Substitutions in a nanobody against a Proteiniclasticum DUF3788 protein

The target is a DUF3788 domain-containing protein from Proteiniclasticum. The site lies near its N-terminus, where a loop rich in leucine and proline leads into a glutamate-bearing helix. All structures and outcomes described here are computed, and none is measured.

Target sequence: MNVDSKKLQLLRTPLPEPTEEVLKEALGNTYGIYCQFLEGLNLEDIRLNWKFYKDGQAWLGKGIYGWTGPRGGRKETTVCWLSIWDGFFKVTVYVPDREKENMMNLPMKENLRKEIAETRKLGEKLRFFPVVFEVYTKETLEDLSKVLSFRKAVR

Starting nanobody (VHH): ELQLVESGGGLVQAGGSLTVSCAASGFTFGTRWMHWSRQAPGKERELVATILKRGSKTYADTVKGRFTISRDNAKNTLYLQMNSLKPEDTAMYYCARYTYRGGGKLYWGQGTQVTVSG

Structure prediction before any mutation:
Amino acid sequence: MNVDSKKLQLLRTPLPEPTEEVLKEALGNTYGIYCQFLEGLNLEDIRLNWKFYKDGQAWLGKGIYGWTGPRGGRKETTVCWLSIWDGFFKVTVYVPDREKENMMNLPMKENLRKEIAETRKLGEKLRFFPVVFEVYTKETLEDLSKVLSFRKAVR
Amino acid sequence: ELQLVESGGGLVQAGGSLTVSCAASGFTFGTRWMHWSRQAPGKERELVATILKRGSKTYADTVKGRFTISRDNAKNTLYLQMNSLKPEDTAMYYCARYTYRGGGKLYWGQGTQVTVSG
């Protein structure tokens, strides 16, 4: 099989929807890791909301964290975006540029730290930079969890 | 070289039945989700059915209960059985699968015309 078949984004049409059966077949051996990721979201009180986005032609999972503000009103923020690929899932965390230095202080693996340092050049026209995780193994979940917890606390 | 070749279209009376086929080549057919879409004149292309690699099937509401998608992995062939056809089903029918080009957008063949008179 050619290598190009390993990086195919799925769910690029309104059918099929991202049900458990569909995700299990899309992710294959990675489905168990996806379930661990979902458990992690639940422990962090991050709710995942699936929707088909016509602009990008894909089903995306939006990770939402909600809290009660100082005056008693409900507030929420988007902490991550999920997309489904053939055999893996991708998690993207958009972090405000002002938080980049704080994020660089997280105890993360050096390859991720280097990747984040390189993305700051893109912030001139954007107020956010992306941190992207391609999740094939549970090893990636450690840094992903740290980044999600960080992003959840950003106001 | 990815190829999808639809056939079996034609003219059919309202209330009738027709099966269209798609011959696939240039990829490992049995490991892919496959789709049928259709496009009527002046309308946007609409996905009508999907079959997963283990055989689970999903349908658009407009065809649910009337259309059946199936596959024969030994023959690299996708099928759409269409029953209780209505004039509104008149369209060019395309089989499709995801490709890497365009970030995983659908690739489809030349299509086969289905015309329902009534």

Residues are numbered sequentially along each chain, not by an antibody scheme. Each trial modifies the working design, the best variant so far, and is compared with it.

1. G103W places a bulky ring at a CDR3 glycine whose backbone hydrogen-bonds to target Arg12. Predicted affinity decreases sharply. The variant has no reliable binding mode, perhaps because the loop needs glycine's small size or flexibility.

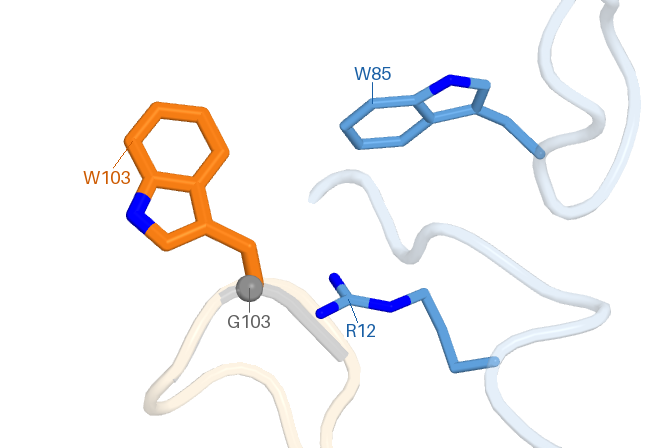
G103W with target Arg12 and Trp85, showing the old residue in gray, the new in orange and the target in blue. Each close-up shows one of several predicted models, with close polar atoms joined by dashes; the discussion ignores those that don't recur across predictions.

2. Y100F removes the hydroxyl from a CDR3 tyrosine that lies against target Lys7 and Leu8. The variant is a far poorer predicted binder. Its placement on the target is uncertain, and the original contacts do not explain so large an effect.

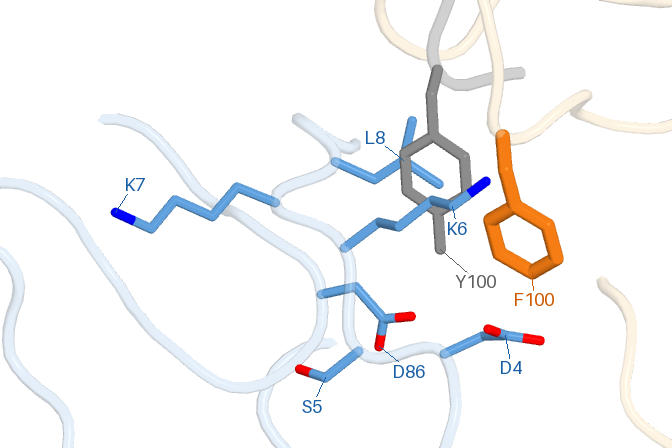
Y100F with target Asp4 through Leu8 and Asp86.

3. T58V swaps a hydroxyl for a methyl at a CDR2 residue that grazes target Leu15 and Pro16. The substitution is predicted to be neutral and is not kept. Valine fits more closely against both, and binder Lys53 gains a salt bridge to target Asp86. The lost hydrogen bond between binder Trp33 and target Glu25 may offset these gains.

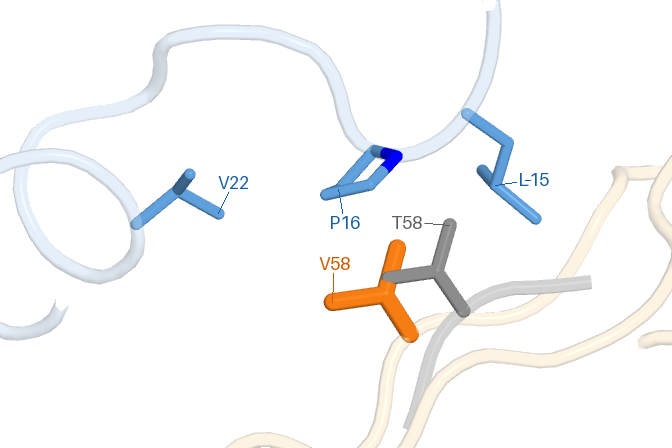
T58V with target Leu15, Pro16 and Val22.

4. W33F, Y98L and Y100V shrink three aromatic residues. In CDR1, Trp33 touches target Leu10, Leu11, Pro16, Val22 and Ala26 and hydrogen-bonds to Glu25. In CDR3, Tyr98 hydrogen-bonds to target Thr13 and the backbone of Leu11 and Arg12, while Tyr100 meets target Lys7 and Leu8. Predicted affinity is essentially unchanged, and the set is not kept. On the target, Phe33 retains only Pro16 and Ala26, Leu98 meets Leu10 and Arg12, and Val100 meets Lys6 and Leu8. Binder Arg32 gains a salt bridge to target Asp4, so gains and losses may cancel.

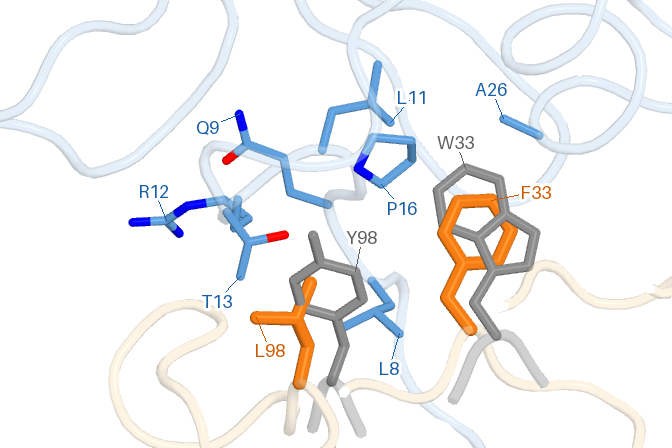
W33F and Y98L with target residues including Leu11, Arg12, Thr13, Pro16 and Ala26.

5. T31V, S56T and Y98L alter a CDR1 residue without steady contact, a CDR2 serine hydrogen-bonded to target Glu21, and the tyrosine bonded to the target loop. The combination is computed to be unfavorable. No dependable complex emerges, and the loss cannot be assigned to one substitution.

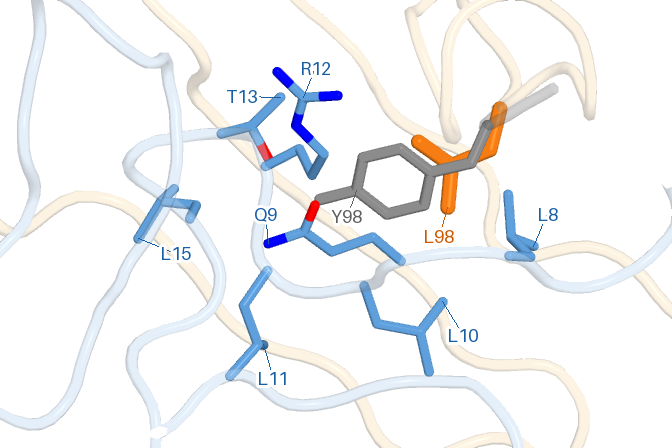
Y98L with target Leu8 through Thr13 and Leu15.

6. W33V removes the CDR1 indole that spans the target's loop and helix and hydrogen-bonds to its Glu25. This is predicted to be strongly deleterious. The new contacts are uncertain, but valine is probably too short to cover a surface that suits a large aromatic ring.

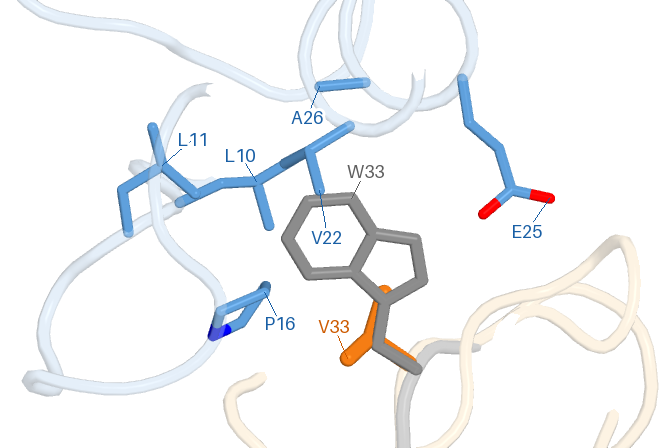
W33V, laid onto the earlier pose, with target Leu10, Leu11, Pro16, Val22, Glu25 and Ala26.

7. Y98L, now alone, replaces the tyrosine that rests on target Arg12 and hydrogen-bonds to Leu11, Arg12 and Thr13. The variant is a better predicted binder and becomes the working design. Leucine gives up those bonds and lies against target Leu10 and Arg12. The backbones of binder Gly103 and Gly104 gain hydrogen bonds to target Gln9 and Arg12, respectively, and binder Thr58 settles against target Pro16. The smaller side chain may let CDR3 approach more closely.

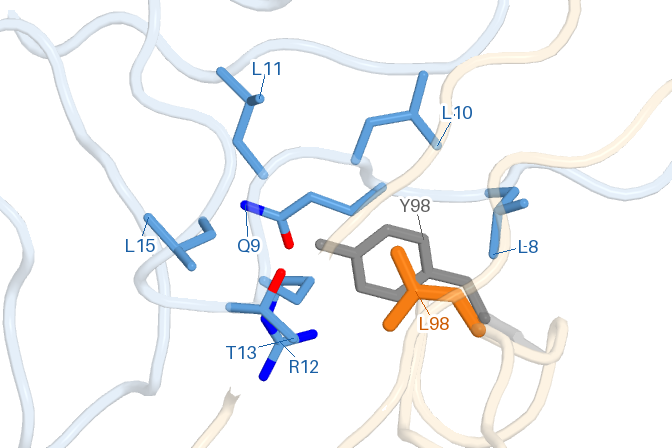
Y98L with target Leu8 through Thr13 and Leu15.

8. T58V recurs in the new background, where the threonine already sits against target Leu15 and Pro16. It is predicted to be neutral, and threonine stays. Valine makes the same contacts, suggesting that shape matters more here than the hydroxyl.

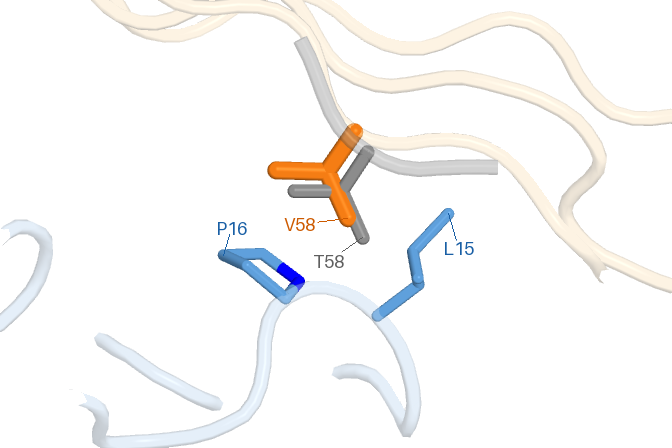
T58V with target Leu15 and Pro16.

9. W33H, T58Y and G104S change the tryptophan spanning the site, the threonine on target Leu15 and Pro16, and a glycine whose backbone bonds to target Arg12. Predicted affinity decreases greatly. The variant cannot be placed reliably. Lost nonpolar surface, crowding or a stiffer CDR3 could each contribute.

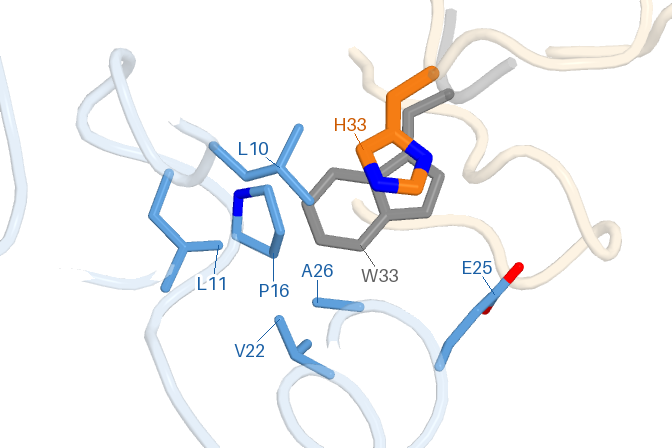
W33H with target Leu10, Leu11, Pro16, Val22, Glu25 and Ala26.

10. L52Y enlarges a CDR2 leucine seated against Val22 and Glu25 of the target helix. The substitution is computed to be highly unfavorable. No well-defined complex results, possibly because the ring is too large for the space beside the helix.

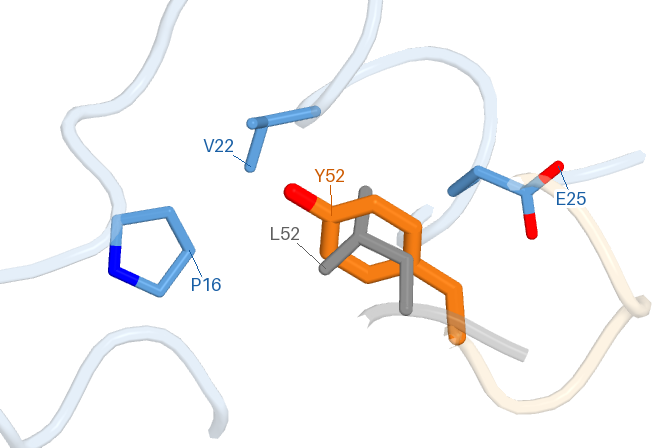
L52Y with target Pro16, Val22 and Glu25.

11. T99L replaces a CDR3 threonine that only brushes target Leu8. Predicted affinity increases, and the substitution is carried forward. The leucine itself makes no steady target contact. Binder Trp33 and Leu52 gain packing against target Glu25 and Glu21, respectively, while Trp33 loses target Leu10 and binder Leu98 loses target Leu10 and Arg12. The benefit seems indirect, perhaps a change in CDR3 shape that favors contact with the helix.

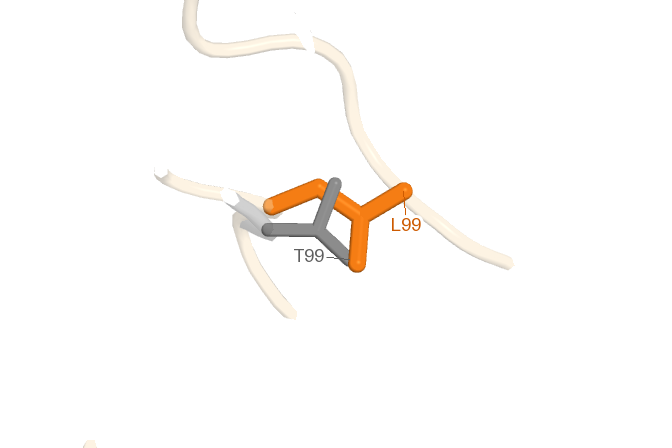
T99L, with the old binder laid onto the new pose and no target residue close enough to draw.

12. R54N shortens a CDR2 arginine whose backbone hydrogen-bonds to target Glu25. The variant is a poorer predicted binder. Asparagine keeps that bond and adds hydrogen bonding and packing with Glu25, but the helix contacts just gained by binder Trp33 and Leu52 disappear. Removing a positive charge near the acidic helix may also be costly.

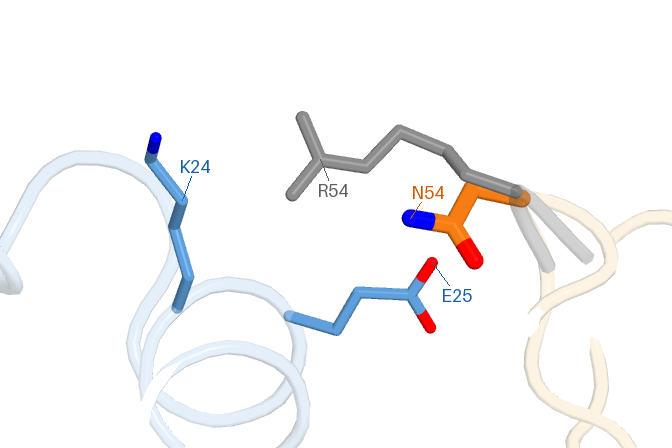
R54N with target Lys24 and Glu25.

13. K53T, Y100Q and R101I replace a CDR2 lysine that touches target Glu25 and bonds to it through the backbone, the tyrosine on target Leu8, and a CDR3 arginine without a steady partner. Together they are predicted to be strongly deleterious. Thr53 adds a hydrogen bond to target Glu25, Gln100 keeps target Leu8, and Ile101 reaches target Met1 through Val3. However, binder Trp33 loses its hold on Glu25, and binder Leu52 leaves target Glu21. Poorer helix contact and lost positive charge are plausible causes, though no substitution is isolated.

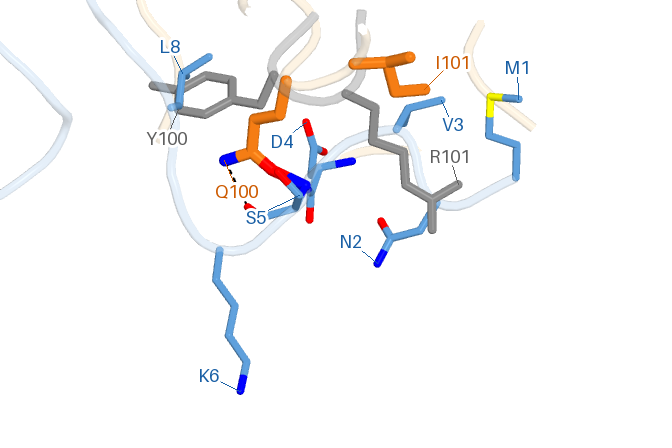
Y100Q and R101I, with the old binder laid onto the new pose, beside target Met1 through Lys6 and Leu8.

14. G30D, S56T and L106D change a CDR1 glycine without steady contact, the serine now only skimming target Glu21, and a CDR3 leucine on target Thr13. The set is computed to be favorable, and all three enter the working design. Thr56 rests against Glu21, while neither aspartate steadily touches the target. Binder Leu99 takes over target Leu8 from Tyr100, and binder Tyr100 and Arg101 hydrogen-bond to the target backbone at Glu25 and Ala26, respectively. This CDR3 rearrangement may explain the gain, but no single substitution can be credited.

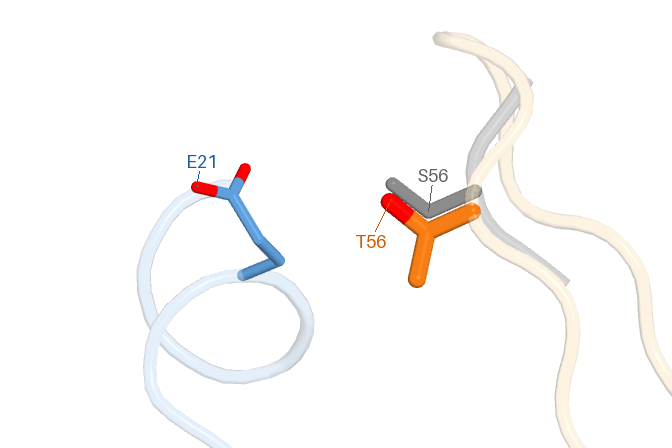
S56T with target Glu21.

15. L98I moves the side-chain branch of a leucine now in only marginal contact with target Thr13. Predicted affinity decreases steeply. The binding mode becomes uncertain, which so slight a contact does not explain. Branching next to the backbone may disturb the base of CDR3.

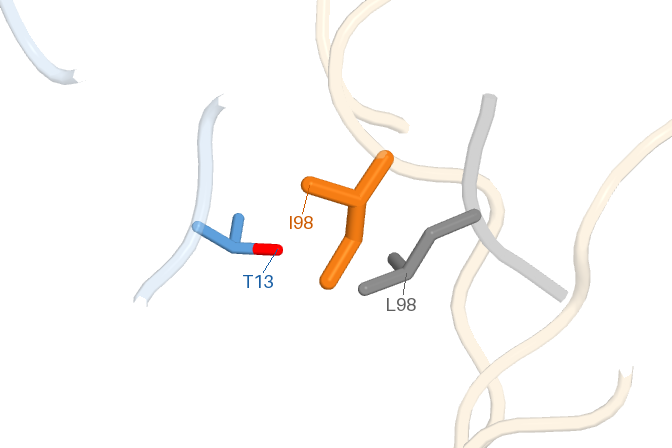
L98I with target Thr13.

16. H35N replaces a CDR1 histidine that lightly touches target Leu15 and Pro16. The variant is a much poorer predicted binder. Its modelled orientation is unreliable. Direct contacts explain little, so the ring may instead support neighboring binder residues.

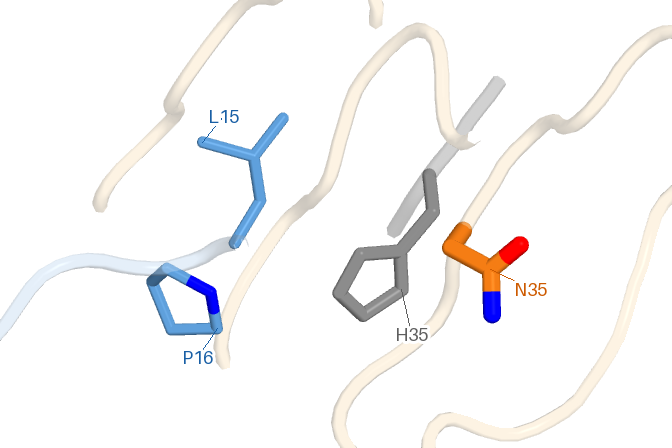
H35N with target Leu15 and Pro16.

17. K53H replaces the lysine that lies against target Glu25 and bonds to it through the backbone. The change is predicted to be strongly deleterious. Histidine keeps those contacts and adds a hydrogen bond, but the nanobody shifts. Binder Trp33 loses target Val22 and Glu25 while regaining Leu10, and binder Thr50 and Thr56 reach target Leu15 and Glu25, respectively. A flexible, positive lysine probably suits the acidic helix better.

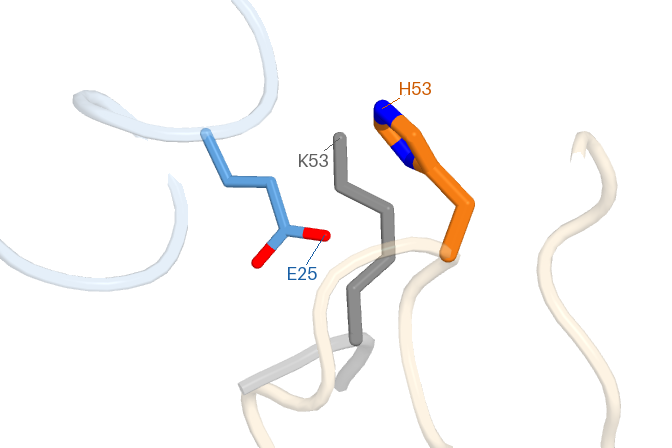
K53H with target Glu25.

The best design overall comes from trial 14. It carries G30D, S56T, Y98L, T99L and L106D and is a far better predicted binder than the start.

Final sequence: ELQLVESGGGLVQAGGSLTVSCAASGFTFDTRWMHWSRQAPGKERELVATILKRGTKTYADTVKGRFTISRDNAKNTLYLQMNSLKPEDTAMYYCARLLYRGGGKDYWGQGTQVTVSG

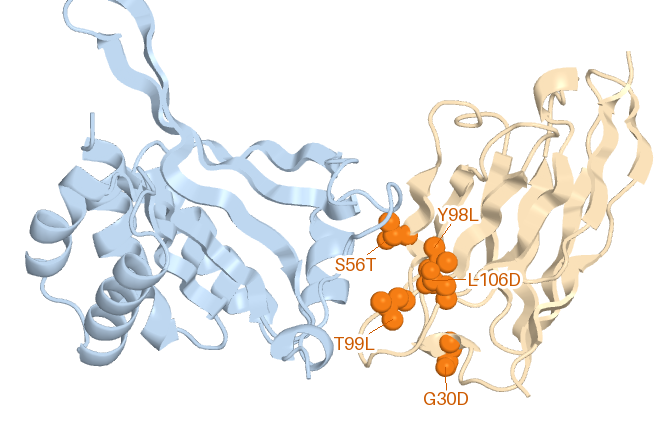
The final complex, with the target pale blue, the binder pale orange and side chains that differ from the start as orange spheres.

In this confidently modelled interface, binder Trp33 bridges the target's loop and helix, with binder Leu47, Thr50 and Leu52 extending the packing. Target Glu25 is the polar center, hydrogen-bonded by binder Trp33 and the backbones of Lys53 and Arg54. In CDR3, Leu99 covers target Leu8, Tyr100 and Arg101 bond to the helix backbone, and Arg101 forms a salt bridge with target Asp86.

For the binder, the predictions favor a large aromatic at position 33, leucine at 52, 98 and 99, and long, positive side chains at 53 and 54. They also favor keeping His35, Tyr100 and Gly103, while position 58 accepts threonine or valine. Asp30, Thr56 and Asp106 are supported only as a set. The predictions disfavor bulky rings at 52 or 103, isoleucine at 98, and extra hydrogen bonds to target Glu25 that come at the expense of the tryptophan's fit against the helix.